The target is a rubrerythrin diiron-binding domain-containing protein from the Terrabacteria group.

Target sequence: MNTLDYAIEMESDGEKYYEEQAKLNENSSVKTVCLILARDEGIHAQILQNKMNKHEYKLIDTESYTKIKSIFKNAKNFKSEIRDTPTQLEFYRTALEKEKQSIDLYTDLLANAADIKESDLFKYLIEQETRHFSLLDEMVAMLRHAEEWVESAEFGLRKETY

Starting minibinder sequence: SDKVFRLAGTMFLAFAIINQRSPGEISEEDFDRFRELLQRYRERGDDESFRELEDFVASLAREYRRRREERARQ

Structure prediction before any mutation:
Amino acid sequence: MNTLDYAIEMESDGEKYYEEQAKLNENSSVKTVCLILARDEGIHAQILQNKMNKHEYKLIDTESYTKIKSIFKNAKNFKSEIRDTPTQLEFYRTALEKEKQSIDLYTDLLANAADIKESDLFKYLIEQETRHFSLLDEMVAMLRHAEEWVESAEFGLRKETY
Amino acid sequence: SDKVFRLAGTMFLAFAIINQRSPGEISEEDFDRFRELLQRYRERGDDESFRELEDFVASLAREYRRRREERARQ
Repeated sequence: MNTLDYAIEMESDGEKYYEEQAKLNENSSVKTVCLILARDEGIHAQILQNKMNKHEYKLIDTESYTKIKSIFKNAKNFKSEIRDTPTQLEFYRTALEKEKQSIDLYTDLLANAADIKESDLFKYLIEQETRHFSLLDEMVAMLRHAEEWVESAEFGLRKETY
Repeated sequence: SDKVFRLAGTMFLAFAIINQRSPGEISEEDFDRFRELLQRYRERGDDESFRELEDFVASLAREYRRRREERARQ
């Protein structure tokens, strides 16, 4: 299996992972986050497939990061959002691991790029996955702080949120 | 602003954690008051509105922990 085949498989597996997580979080904003990330992974897989088949491809700015951040500003069904928000770090840590593996792969591919067009592709993919990583990392940081804060508050201790 | 986003997000997650630890016990009044205080902080972004939000959520954390522990002893 060549490196493009491996990259395509990795992006497709990521798409499937996020689609499965969307089903597990049907009634929450996490579903929306997962579907947005799944869509990005599918776009990346298609770009790589087109490259492998020597077809044309375009590097698309998806604006997914902006869309995801806007979800947490305005809850449409507040009670459902509260009930269904995942409070377990394992989802986010698994997602972070997948994004880091992608960044590492594309960094290696960039170092061995054959021409400028291929270099631009791998820079684009690195930028895309770095955006995903930063968003997920920010969500993990907020959840970790919230969990620590709640435990302190439960025992009558005031821990600064910042 | 990033600060308002992060602090509002932290309080949202804190309330979600309290709710998950106390399923079916948090009243509609407490849900509605949390929503009101959260929205007010998002709109104003000042220290006063954040402290009101934080104090309310802290009081819920203590109250529902107490209820949870009393139920476990029965």

All structures here were computed, and every binding outcome is a prediction from a modeled interface rather than a measurement.

## Variant 1: positions 6 and 16

With R to Y at position 6 and A to V at position 16 of the binder, predicted binding went up. R6 had formed a salt bridge with target E138. Y6 instead packed against target A141, M142 and H145, hydrogen bonding to H145 and the A141 backbone. A16 had only grazed target I82 and T85, whereas V16 packed against both and reached T87. Both side chains plausibly filled the interface better, so neither could claim the gain alone. This variant became the parent.

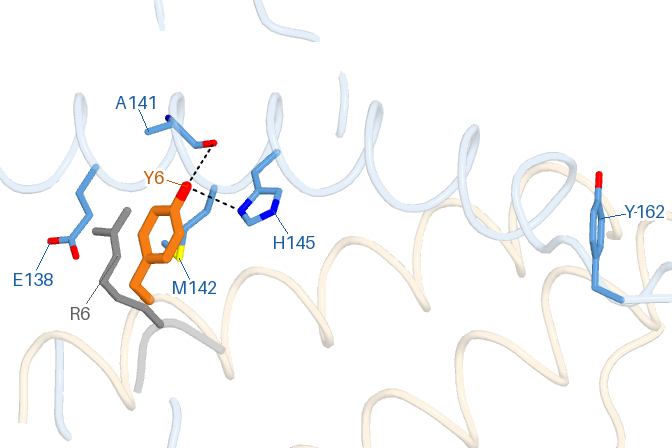
R to Y at binder position 6 near target E138, A141, M142 and H145, with the old side chain gray, the new one orange and target residues blue. Only one of the repeated predictions is pictured each time, with dashes for its possible hydrogen bonds; a bond that most other predictions lack is treated as absent in the text.

## Variant 2: positions 19 and 54

N to F at position 19 with E to Q at position 54 appeared inconsequential for predicted binding. F19 kept the contact with target I82 and added R83. Q54 still lay against target W149 but lost the hydrogen bond to it. Small gains and losses may have canceled, and the parent was kept.

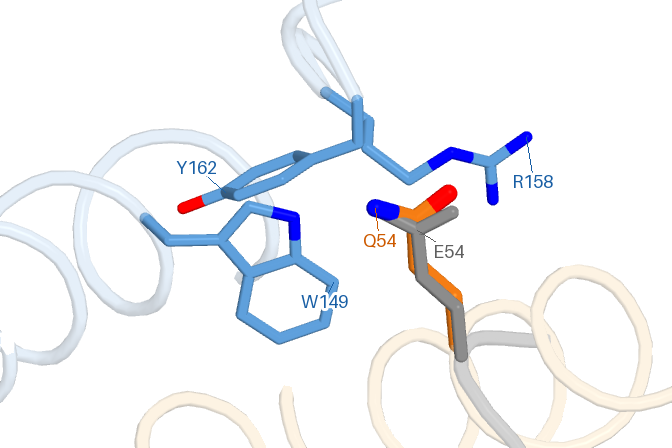
E to Q at binder position 54, with target W149, R158 and Y162.

## Variant 3: positions 2 and 61

Given D to A at position 2 and A to F at position 61, the variant was expected to fall short of the parent in binding. A2 gave up a salt bridge with target K69. F61 kept target A153 and exchanged E154 for W149 and F155, while binder A14 lost W149. Either the missing charge or crowding by the new ring could have been responsible.

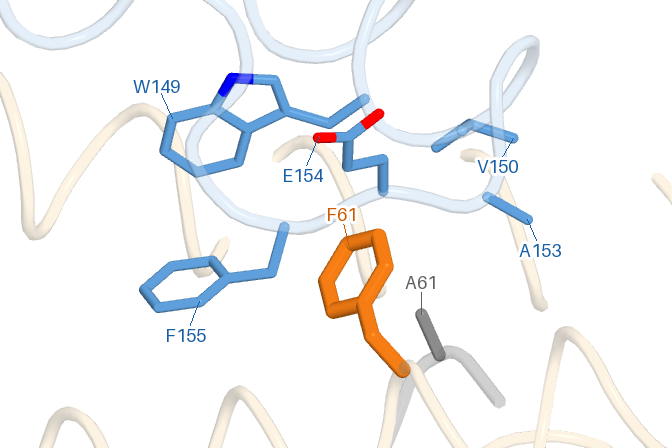
A to F at binder position 61, with target W149, A153, E154 and F155.

## Variant 4: positions 35 and 68

With R to K at position 35 and R to F at position 68, modeled binding stayed put, and so did the parent. K35 rested on target F78 as the arginine had. F68 made no lasting contact, forfeiting a salt bridge with target E154, but binder R65 formed one in its place, which may have compensated.

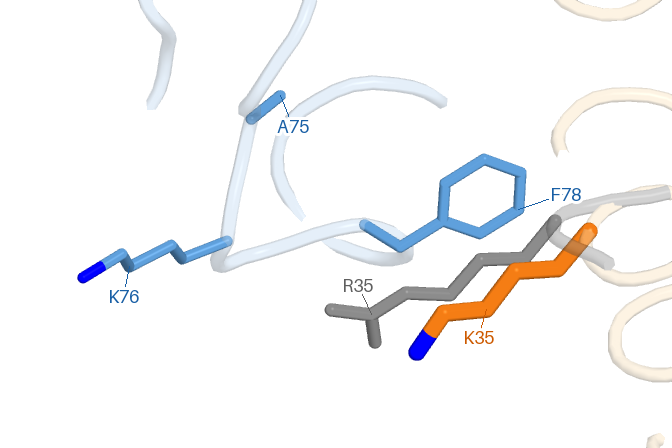
R to K at binder position 35, with target A75, K76 and F78.

## Variant 5: positions 6 and 35

Y to A at position 6 with R to F at position 35 appeared highly detrimental to predicted binding. A6 only brushed target M142, losing the tyrosine's packing and both hydrogen bonds. F35 still covered target F78 and added K76, although binder F12 lost target E81 and T85. Removing the tyrosine looked like the larger cost, but it was not tested alone.

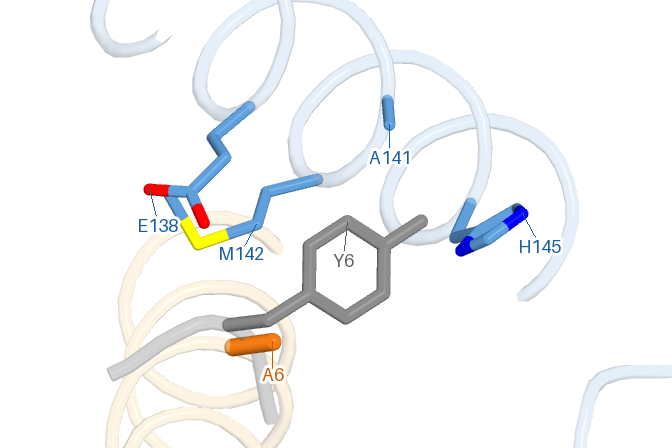
Y to A at binder position 6, with target E138, A141, M142 and H145.

## Variant 6: positions 54 and 58

Given E to M at position 54 and A to S at position 58, the variant was expected to bind far more weakly than the parent. Binder E54 and A58 had both packed against target W149, with E54 also hydrogen bonding to it. The variant could not be placed reliably on the target, so there were no new contacts to explain the drop.

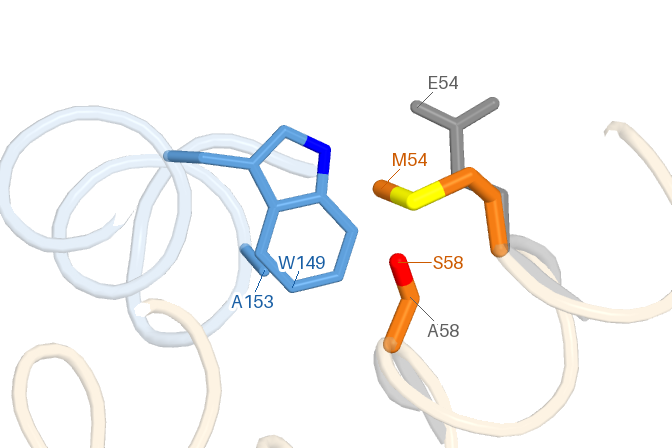
E to M at position 54 and A to S at position 58 near target W149 and A153, with the variant laid onto the parent's pose.

## Variant 7: positions 10 and 13

With T to I at position 10 and L to F at position 13, predicted binding fell sharply. In the parent, T10 sat against target H145 and A146, and L13 against target M142 and L143. No dependable complex emerged for the variant. Both replacements were larger, so they may have overfilled the space along this target helix.

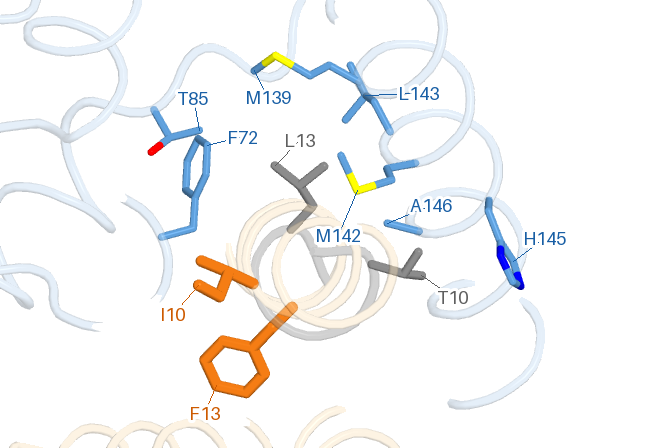
T to I at position 10 and L to F at position 13 near target M142, L143, H145 and A146, with the variant laid onto the parent's pose.

## Variant 8: positions 42 and 65

R to Q at position 42 with R to N at position 65 appeared to make no real difference to modeled binding. Q42 traded packing and a backbone hydrogen bond at target F72 for contact with K73. N65 lost target F155 but preserved the packing and backbone hydrogen bond at E154. Neither arginine seemed essential, though the parent was retained.

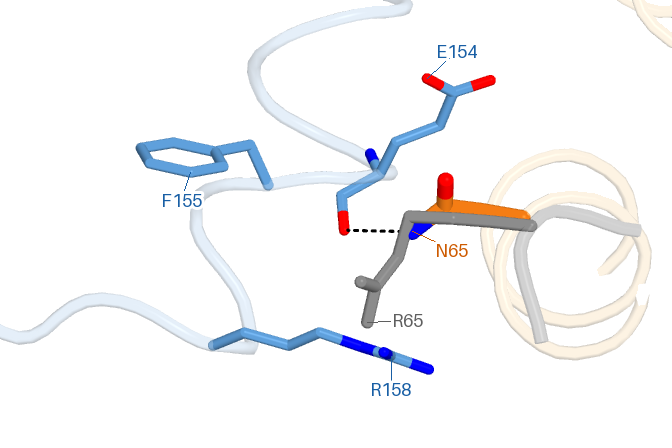
R to N at binder position 65, with target E154, F155 and R158.

## Variant 9: positions 5 and 31

Given F to I at position 5 and F to R at position 31, the variant was expected to bind less well than the parent. F5 had spanned target K69, F72, E138 and M142, while I5 reached only K73, and neighboring binder Y6 lost contacts too. F31 had packed against target K79 and I82, but R31 hardly met I82. Reduced packing and a positive charge near K79 were both plausible costs.

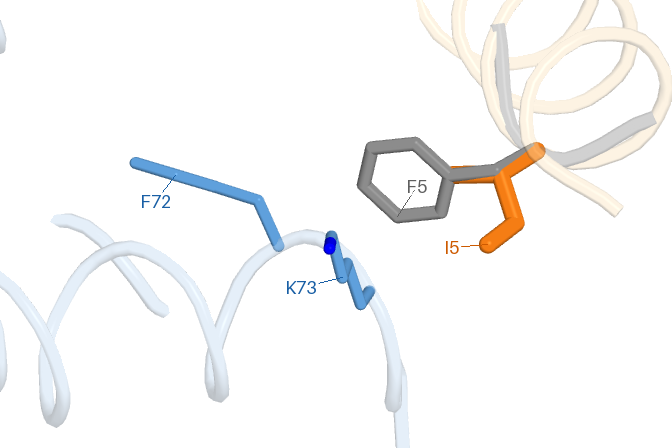
F to I at binder position 5 near target F72 and K73, with the parent laid onto the new pose.

## Variant 10: positions 16 and 35

With V to I at position 16 and R to P at position 35, computed binding went down. Despite its extra carbon, I16 kept only target I82, losing T85 and T87. P35 no longer held target F78. Proline lacks a backbone NH and may also have disturbed the binder's second helix.

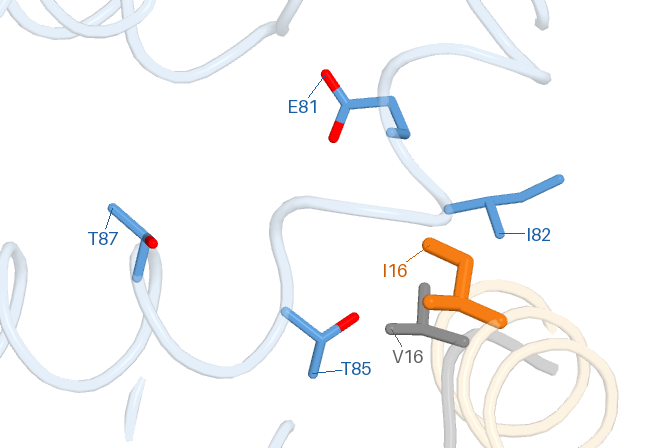
V to I at binder position 16, with target E81, I82, T85 and T87.

## Variant 11: positions 15 and 65

F to Y at position 15 with R to D at position 65 appeared very damaging to predicted binding. Y15 lost the phenylalanine's contact with target I82. D65 scarcely reached target E154, losing the backbone hydrogen bond and the F155 contact. Since asparagine had been tolerated there, repulsion between D65 and E154 was a reasonable suspect, as was the added hydroxyl at position 15.

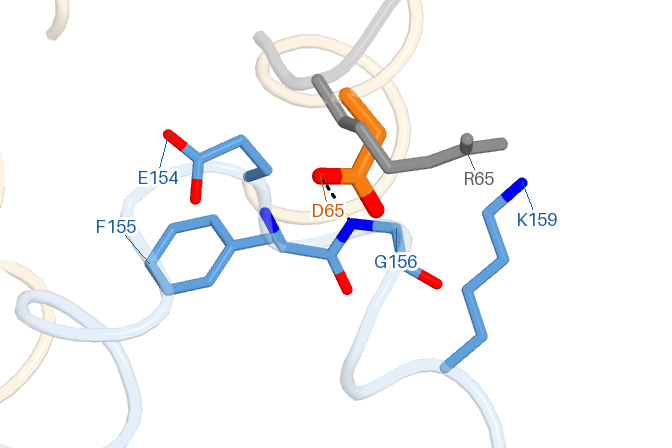
R to D at binder position 65 near target E154 and F155, with the parent laid onto the new pose.

## Variant 12: positions 11 and 13

Given M to W at position 11 and L to E at position 13, the variant was expected to fall far short of the parent in binding. W11 kept target W149 and added L157 and F155, including a hydrogen bond to the F155 backbone. E13 kept target L143, lost M142 and formed a salt bridge with R83. The binder shifted, and its F5 lost target E138 and M142. The new contacts probably could not repay putting a charge on a hydrophobic patch or accommodating the bulky tryptophan.

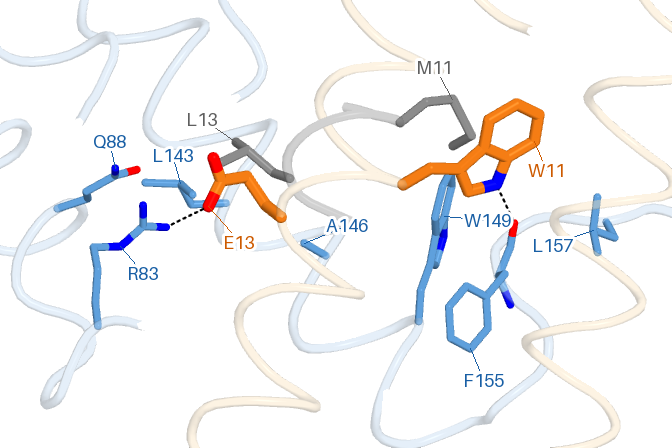
M to W at position 11 and L to E at position 13, with target R83, L143, W149, F155 and L157.

## Variant 13: positions 15 and 35

With F to L at position 15 and R to L at position 35, modeled binding dropped steeply. L35 still packed against target F78, but L15 failed to hold target I82. The binder moved, with its N19 also losing I82 and its F12 losing target E81 and T85. Both replacements for F15 had now lost the same contact, suggesting that the plain aromatic ring fitted best.

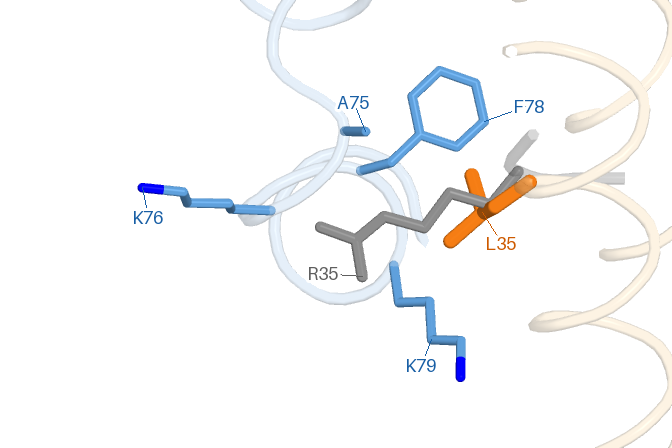
R to L at binder position 35, with target A75, K76, F78 and K79.

## Variant 14: positions 12 and 18

F to N at position 12 with I to V at position 18 appeared strongly detrimental to predicted binding. F12 had covered target F78, E81, I82 and T85, and the smaller, polar N12 retained only F78. Binder Q20 also lost its hydrogen bond to target T87. V18 met target V150 as I18 had, making the missing ring the likelier cause.

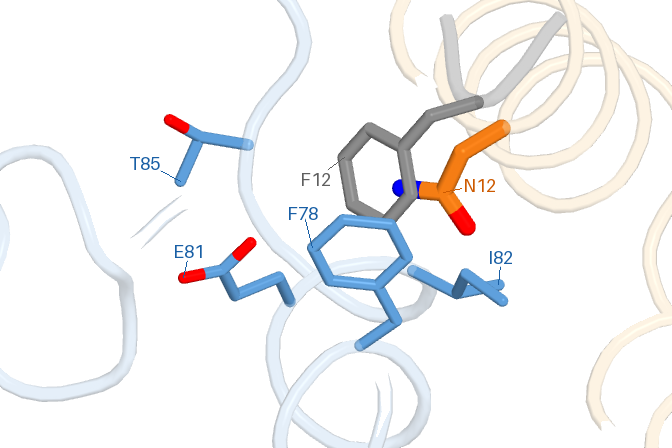
F to N at binder position 12, with target F78, E81, I82 and T85.

## Variant 15: positions 11 and 31

Given M to F at position 11 and F to E at position 31, the variant was expected to surpass the parent in binding. F11 packed against target W149 as methionine had, now ring against ring. E31 exchanged packing on target K79 and I82 for a salt bridge with K79, while binder E28 lost its own bridge to that lysine. Aromatic packing, a better placed charge or both may have helped. This variant became the parent.

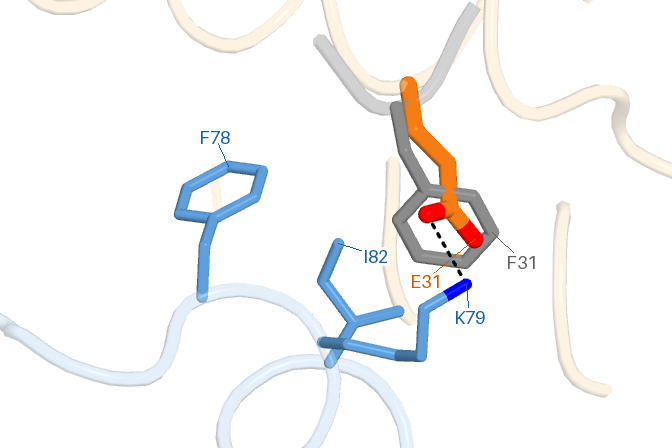
F to E at binder position 31, with target F78, K79 and I82.

## Variant 16: positions 10 and 39

With T to L at position 10 and Q to E at position 39, predicted binding went down a long way. L10 packed against target M142 instead of H145 and A146. The binder shifted, and its F5 and Y6 both lost contacts. Q39 had only skimmed target K73, and E39 made no stable contact. As in variant 7, position 10 seemed short of room for a larger side chain.

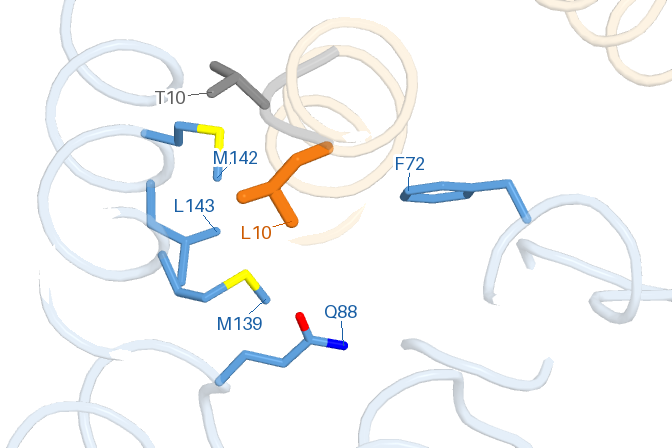
T to L at binder position 10 near target M139, M142 and L143, with the parent laid onto the new pose.

## Variant 17: positions 14 and 54

A to K at position 14 with E to Q at position 54 appeared severely detrimental to modeled binding. Both original residues had packed against target W149, and the variant had no trustworthy placement. Q54 had been tolerated in variant 2, so suspicion fell on the long, charged lysine.

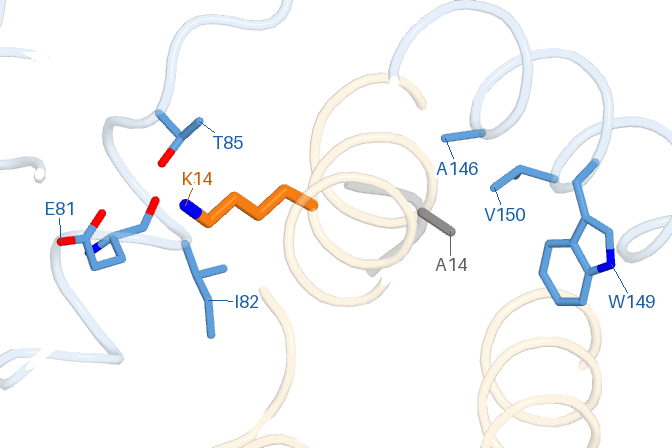
A to K at binder position 14 near target A146, W149 and V150, with the variant laid onto the parent's pose.

## Variant 18: positions 13 and 14

Given L to F at position 13 and A to K at position 14, the variant was expected to bind much more poorly than the parent. L13 had met target M142 and L143, and A14 target W149, but the new complex was too uncertain to interpret. Each substitution had already appeared in a sharply weaker prediction, and either could have crowded the interface.

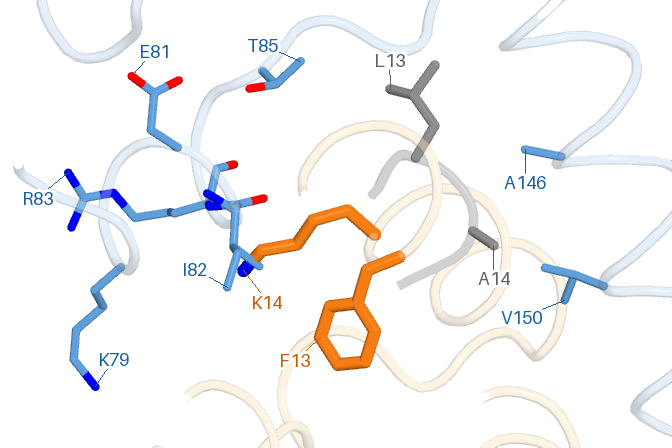
L to F at position 13 and A to K at position 14 near target I82, T85, A146 and V150, with the variant laid onto the parent's pose.

## Variant 19: positions 14 and 58

With A to K at position 14 and A to I at position 58, computed binding fell heavily. Both alanines had lain against target W149, and again no reliable pose was found. Lysine at 14 had now given this result with three different partners, which suggested a tight space, although I58 could have contributed.

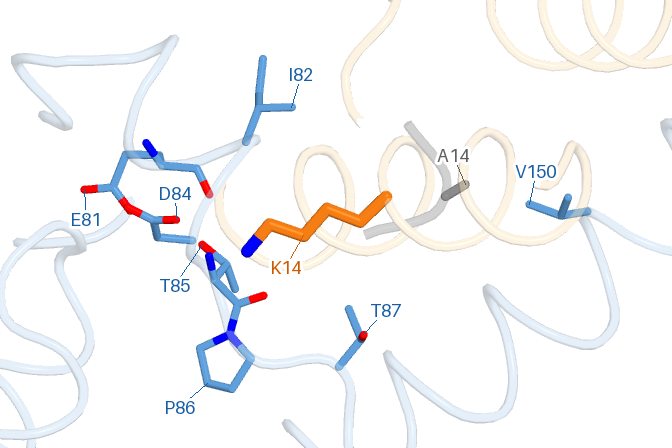
A to K at binder position 14 near target I82, T85 and V150, with the variant laid onto the parent's pose.

## What the predictions favored

The best design was variant 15, carrying R to Y at position 6, M to F at position 11, A to V at position 16 and F to E at position 31. It had a confidently modeled interface and was predicted to bind far better than the starting design.

Final sequence: SDKVFYLAGTFFLAFVIINQRSPGEISEEDEDRFRELLQRYRERGDDESFRELEDFVASLAREYRRRREERARQ

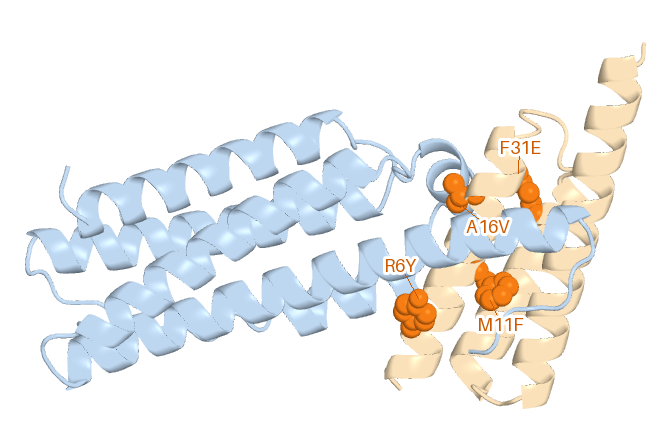
The final complex, with the target pale blue, the binder pale orange and side chains that differ from the start as orange spheres.

Substitutions always came in pairs, so preferences at single positions remained inferences. The binder's first helix carried most of the interface. The predictions favored aromatics along it: F5 against target F72 and M142, Y6 against H145, F11 against W149, and F12 and F15 against I82. Between them, they favored compact or aliphatic residues: T10 by target A146, L13 on M142 and L143, A14 beside W149, and V16 on I82. In the third helix, alanine remained the preferred residue at 58 and 61.

Around the edges, the predictions favored acidic residues facing target lysines, with D2 at K69 and E31 at K79, and arginine or asparagine at position 65 facing target E154. Positions 19, 42, 54 and 68 tolerated some change, and position 35 accepted lysine. The changes to avoid were extra bulk or charge at 10, 13 and 14, replacement of the rings at 5, 6, 12 and 15, proline within a helix, and like charges facing target K79 or E154.